A minibinder for an actinomycete Nudix hydrolase domain protein

The binder covered a mixed surface on its target, a Nudix hydrolase domain-containing protein from Actinomycetes: an exposed strand edge bearing two tryptophans, a neighbouring stretch of sheet dotted with arginines, and a helix presenting a lysine and small nonpolar side chains.

Target sequence: MPRPTARVVVLDDADRLLLFSTRDEADERVRWFTPGGGVKPGETHEQAAVRELREETGLTTVSLGPEIWRGRPWVAVWKGVAREVQQRYYLARVTAFAVDTSGLEKVERAVITGHHWWTPAELAATQELLRPTGLPTLVASLLADGPPDQPITVDG

Starting binder, 69 residues: NDDDEEEEREIRDFIKAFFRASKEHPEAFIRAAQPGGVINPDDLFSDDELPSEKLFELFIRLFEIFAPN

A model of the two together, with the target as the first chain:
């Protein structure tokens, strides 16, 4: 059954952004994306964001900030039933820490190939594929202006 | 441990099937990535490749990461 997704935009006290990487089977292109995962039954998006951070990074204490971005909804069909799927992104300001991936679920461990703390300069200069689309501009706006009054619609 | 190995193989096999489907059905992935897009595994996989519920969630995550934009 499809379910919504909670993502976290993790910025440390040096304004670095945490992204995970993966690549397709043919090893053609590395894609970089935010921590996150599906919202479980009985969870809010916020609860899922905190749980996914703990599982994927080992971070056990976080003051989750506001929802800042919202993915364009799309429809997944499961056994003839259509479900709307949408990613919702929350800001988390953190003190720099060492990522501990020992809590990854088996599925995530098969997909995730690495992680990196990206500086704003690295984001602006990279030729690598980043999700959501336009991430360098989105992050630059966050750093310059703070969280938006309403979530910005993003592709991804 | 034997259950873990079997689950890991199922995951790897499905990841391979996902990328095969993306290359065999590029139009379906492009359409699904458009505003209001719809994706249905029945259109992408033969009956014996259809995902279980757990693997359907993997399908969703892979699509979120690899969808064309």

A short binder strand paired with target Val75 and Val77. The binder's first helix met target Lys106, Val107 and Ala110, while its third helix lay across the sheet. All structures and effects on binding were computed, not measured. Each mutant carried two binder mutations and was compared with its parent, the best design up to that point.

1. Lys16Phe + Arg61Leu was predicted to leave binding about the same. Leu61 replaced a positive charge near target Arg7 with packing against target Val111, while Phe16 only brushed the surface. Binder Glu64 lost its hydrogen bond to target Thr5, which may have offset any benefit. The starting design remained the parent.

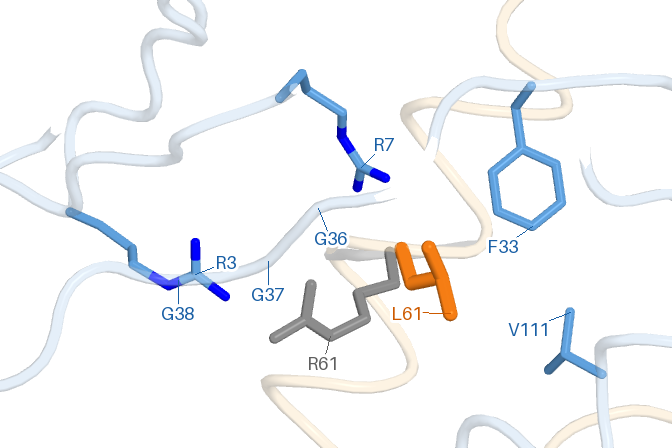
Arg61Leu near target Arg7, Phe33 and Val111, with the old side chain gray, the new one orange and target residues blue. Throughout, dashed lines are the polar contacts of just the one model drawn; the text follows the consensus of the predictions, so the two can differ.

2. Gly36Phe + Ile39Trp was predicted to impair binding severely, and no reliable complex could be modelled. Ile39 had rested on target Trp74 and made backbone hydrogen bonds to target Val75 and Val77. A bulky ring there, or the loss of a flexible glycine just before the strand, may have disrupted the pairing.

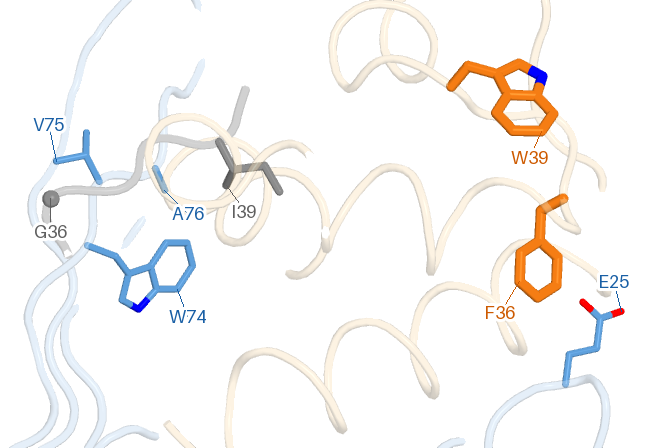
Gly36Phe + Ile39Trp laid onto the parent's pose, beside target Trp74, Val75 and Ala76.

3. Phe19His + Glu64Gln made little predicted difference. His19 kept the contact with target Asp24. Gln64 lost the hydrogen bond to target Thr5 and exchanged the salt bridge with target Arg7 for a hydrogen bond, suggesting that this charge was dispensable.

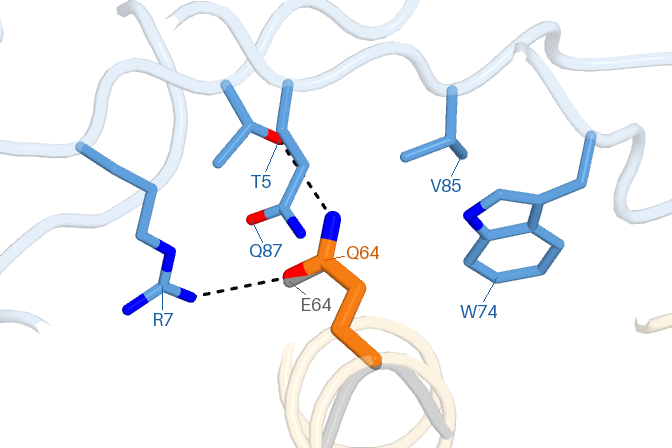
Glu64Gln among target Thr5, Arg7, Trp74 and Gln87.

4. Ala32Ser + Glu57Ile was predicted to impair binding. Glu57 had formed a salt bridge with target Arg3, whereas isoleucine found no stable partner. Residue 32 grazed target Trp74 both before and after, so the lost ion pair seemed the likelier cause.

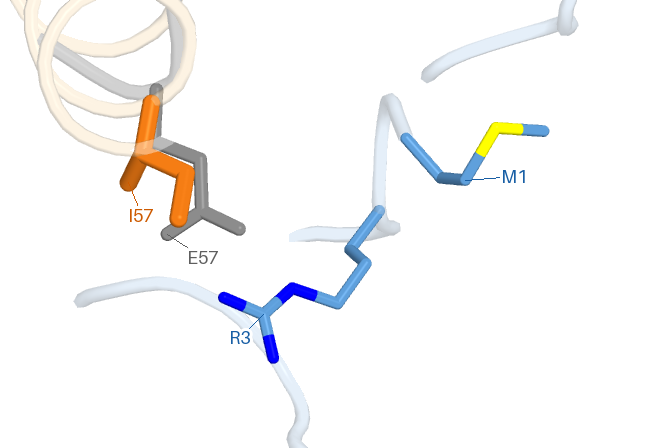
Glu57Ile near target Met1 and Arg3.

5. For Asp4Gln + Ile65Asp, the prediction was greatly impaired binding. Gln4 still touched target Lys106 but lost the salt bridge. Ile65 had packed against target Arg31 and Phe33; aspartate kept only the latter contact and paired with target Arg7. That new ion pair may not have repaid the cost of stripping water from a carboxylate beside an aromatic ring, though either mutation could have been responsible.

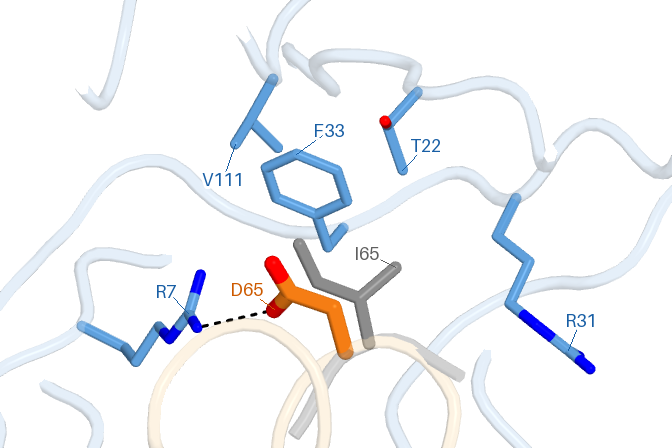
Ile65Asp with target Arg7, Arg31 and Phe33.

6. Phe66Ser + Asn69Tyr left predicted binding essentially unchanged. The smaller Ser66 kept target Arg31 but no longer reached target Thr22. Tyr69 traded a hydrogen bond to target Arg131 for packing against it and target Asp155 and Gly156. Losses and gains may have cancelled.

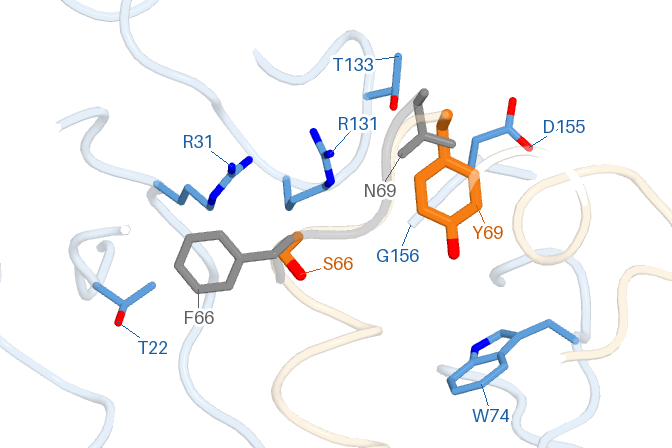
Phe66Ser + Asn69Tyr with target Thr22, Arg31, Arg131 and Asp155.

7. Ile15Tyr + Arg61Asn impaired predicted binding. Tyr15 left target Ala110, hydrogen-bonded to target Thr22 and the Arg23 backbone, and lay against target Glu25 and Val111. Asn61 removed the like charge near target Arg7 but made little contact. These apparently favourable changes did not explain the result.

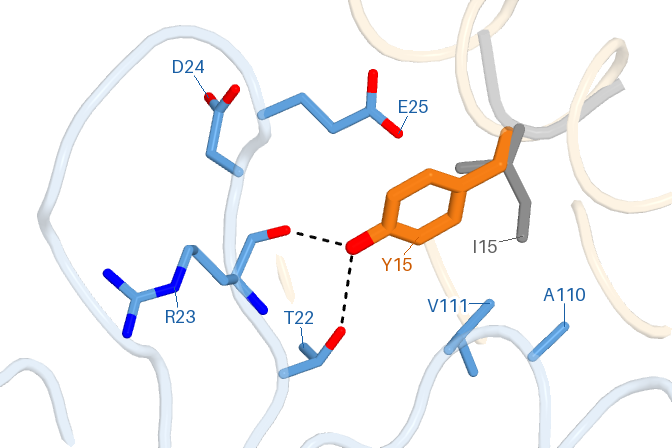
Ile15Tyr among target Thr22, Arg23, Glu25, Ala110 and Val111.

8. Ala32Leu + Asn40Glu was predicted to impair binding sharply. Leu32 lost alanine's slight contact with target Trp74, while Glu40 stayed on target Val77. Binder Val38 came away from target Val75, and binder Glu64 from target Thr5. The binder may have been seated less well, but the contacts did not identify which mutation was at fault.

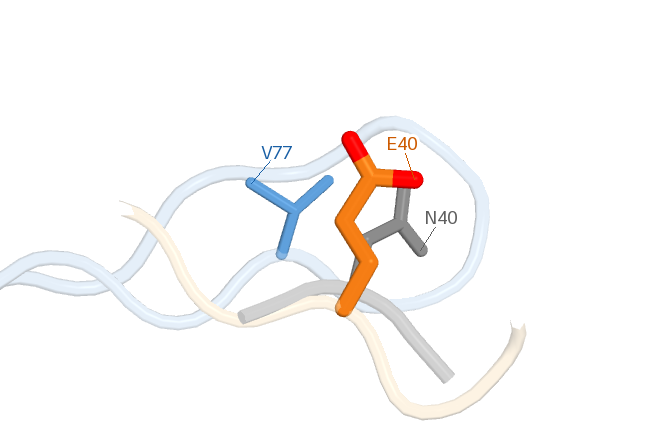
Asn40Glu beside target Val77.

9. With Ile11Val + Ile60Val, predicted binding held steady. Each side chain lost one carbon. Val60 still reached target Trp74 and Val85, whereas Val11 largely withdrew from target Lys106 and Val107, suggesting that close packing at position 11 was not critical.

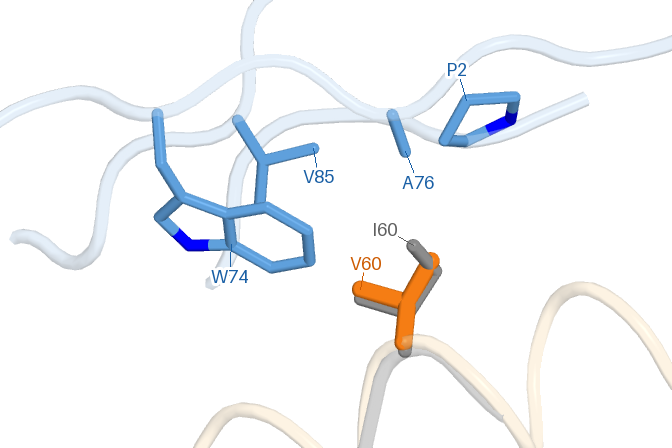
Ile60Val near target Trp74 and Val85.

10. Glu64Asp + Ile65Ser was predicted to impair binding heavily. The shorter Asp64 lost target Thr5 and Arg7 and hydrogen-bonded to target Trp74 instead. Ser65 gave up the packing against target Arg31 and Phe33. Since Gln64 had been tolerated and both polar replacements of Ile65 accompanied large losses, suspicion fell on position 65, although neither mutant isolated it.

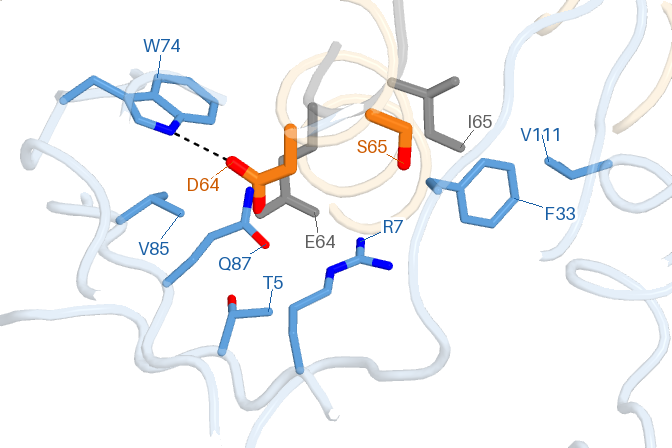
Glu64Asp + Ile65Ser with target Arg7, Phe33, Trp74 and Gln87.

11. For Ala32Tyr + Arg61Ile, binding was predicted to be impaired. Tyr32 reached target Arg72 and Asp155, Ile61 made no lasting contact, and the binder shifted on the target. The larger residue 32 may have forced that shift. Removing the charge at position 61 evidently did not guarantee a gain.

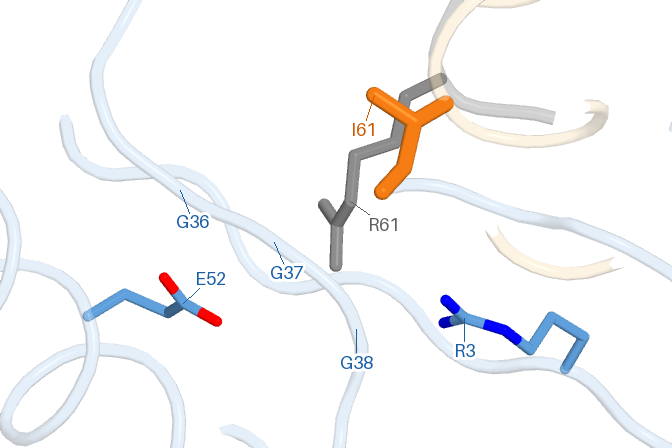
Arg61Ile near target Arg3, Gly36 to Gly38 and Glu52.

12. Leu50Ile + Arg61Met was predicted to improve binding, and this mutant became the parent. Met61 relieved the like-charge approach to target Arg7 and packed against target Glu108, Val111 and Ile112. Its flexible, unbranched chain plausibly fitted a patch that leucine had only partly reached and that isoleucine and asparagine had missed. Ile50 gained just a glancing contact with target Trp78, though its contribution could not be excluded. Elsewhere, binder Lys23 formed a salt bridge with target Glu28.

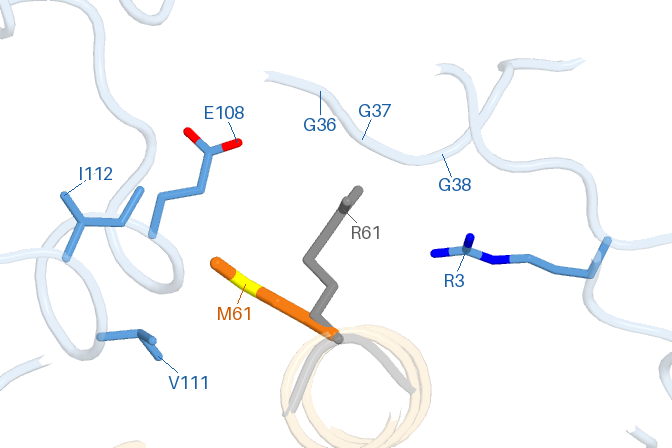
Arg61Met with target Glu108, Val111 and Ile112.

13. Pro41Leu + Ser52Asn improved predicted binding, and both mutations were carried forward with Ile50 and Met61. Proline, which lacks a backbone NH, had only grazed target Val77. Leu41 made a backbone hydrogen bond to it and rested on target Trp78, while binder Asp42 gained hydrogen bonds to the backbone of target Lys79 and Gly80. Residue 52 stayed at the fringe of the interface, so extended strand pairing was the likelier explanation.

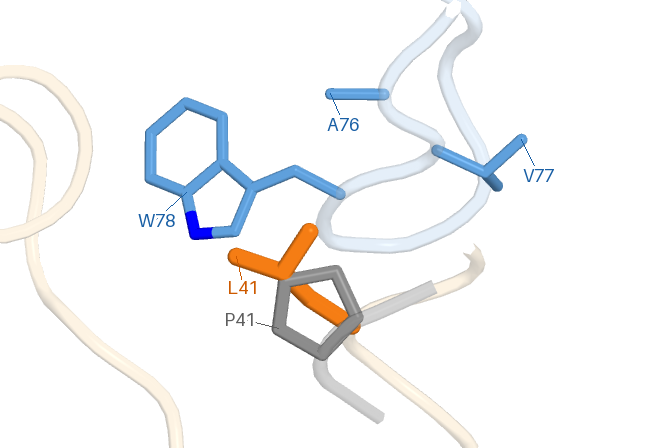
Pro41Leu alongside target Ala76, Val77 and Trp78.

14. Ile11Tyr + Asn40Phe was predicted to be neutral, and the parent was retained. Tyr11 still lay on target Lys106 and Val107, and Phe40 on target Val77. Both positions apparently had room for a ring, but neither ring found a new partner.

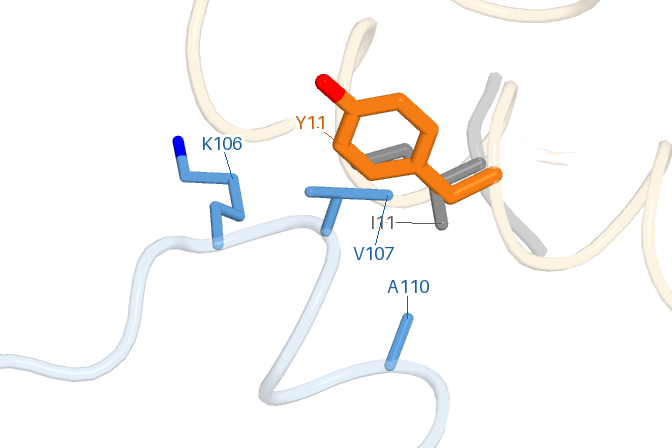
Ile11Tyr against target Lys106, Val107 and Ala110.

15. Asp42Glu + Ala67Arg scarcely altered predicted binding. The longer Glu42 lost the hydrogen bonds to target Lys79 and Gly80, suggesting that they were not essential. Arg67 made more contact with target Arg131 than alanine had, but brought two positive charges together.

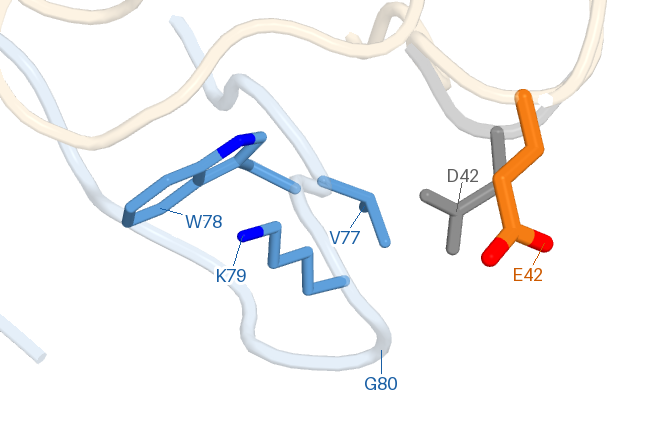
Asp42Glu near target Trp78, Lys79 and Gly80.

16. Val38Glu + Glu64Trp was predicted neither to improve nor to impair binding appreciably. Glu38 kept target Val75 and added target Val77. In this parent, Glu64 lay against target Trp74 and Gln87; tryptophan left Trp74 and spread over target Arg7, Phe33, Gln87, Arg131 and Gly156. The broader contact brought no evident advantage.

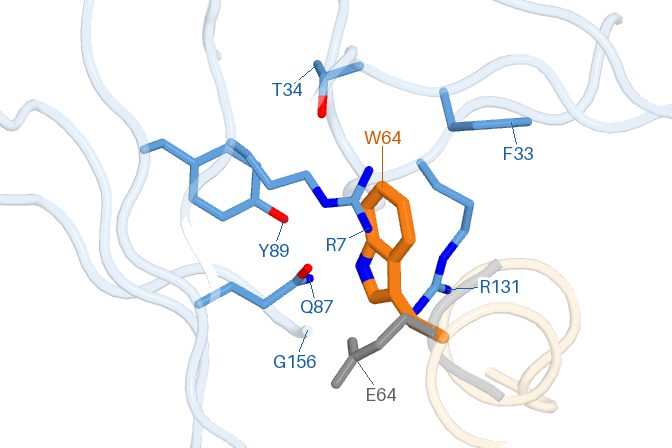
Glu64Trp among target Arg7, Phe33, Gln87 and Arg131.

17. Asp42Lys + Leu58Pro was predicted to impair binding. Lys42 lost the hydrogen bonds to target Lys79 and Gly80, as the tolerated Glu42 had. Pro58 still touched target Val107, but binder Met61 lost target Val111 and binder Ile65 lost target Arg31. Proline may have distorted the third helix, although a positive charge near target Lys79 could also have contributed.

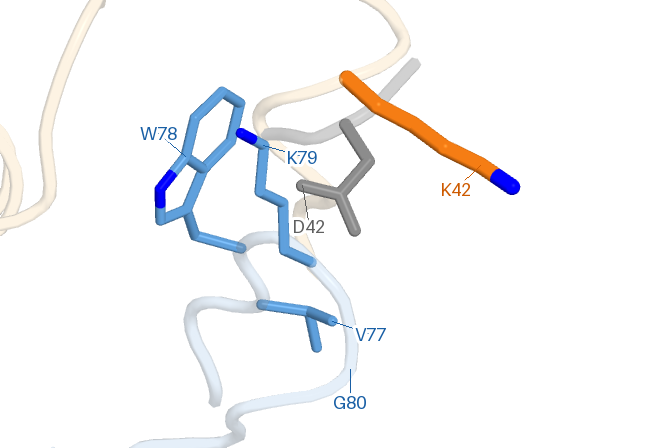
Asp42Lys near target Trp78, Lys79 and Gly80.

The best design was mutant 13, carrying Pro41Leu + Leu50Ile + Ser52Asn + Arg61Met. It was predicted to bind far better than the starting design, and its interface was modelled with confidence.

Final binder: NDDDEEEEREIRDFIKAFFRASKEHPEAFIRAAQPGGVINLDDLFSDDEIPNEKLFELFIMLFEIFAPN

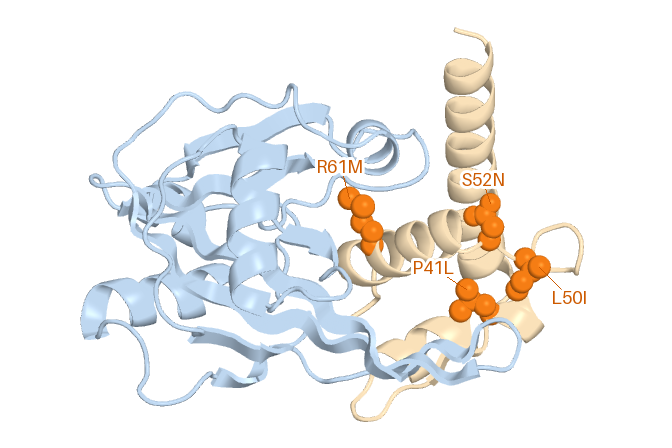
The final complex, with the target pale blue, the binder pale orange and the side chains that differ from the start as orange spheres.

The predictions favoured a binder that paired its backbone with target Val75 and Val77 through positions 37, 39 and 41, with aliphatic side chains at 39 and 41 against target Trp74 and Trp78. Along the third helix, they favoured a nonpolar face: Phe56, Ile60 and Phe63 around those tryptophans, a flexible methionine at 61 by target Val111, and isoleucine at 65 against target Arg31 and Phe33. Acidic residues at binder positions 4 and 7 complemented target Lys106, as Glu57 did target Arg3. Binder positions 11 and 64 accepted quite different side chains without a predicted gain.

The changes to avoid, each inferred from paired mutations, were bulky rings at binder positions 36 and 39, polar residues at 65, loss of the acids at 4 and 57, and proline at 41 or within the third helix. Replacing Ala32, or introducing Tyr15 or Glu40, also accompanied weaker predicted binding. Overall, the predictions favoured continuous backbone pairing and well-fitted nonpolar side chains over simply adding contacts.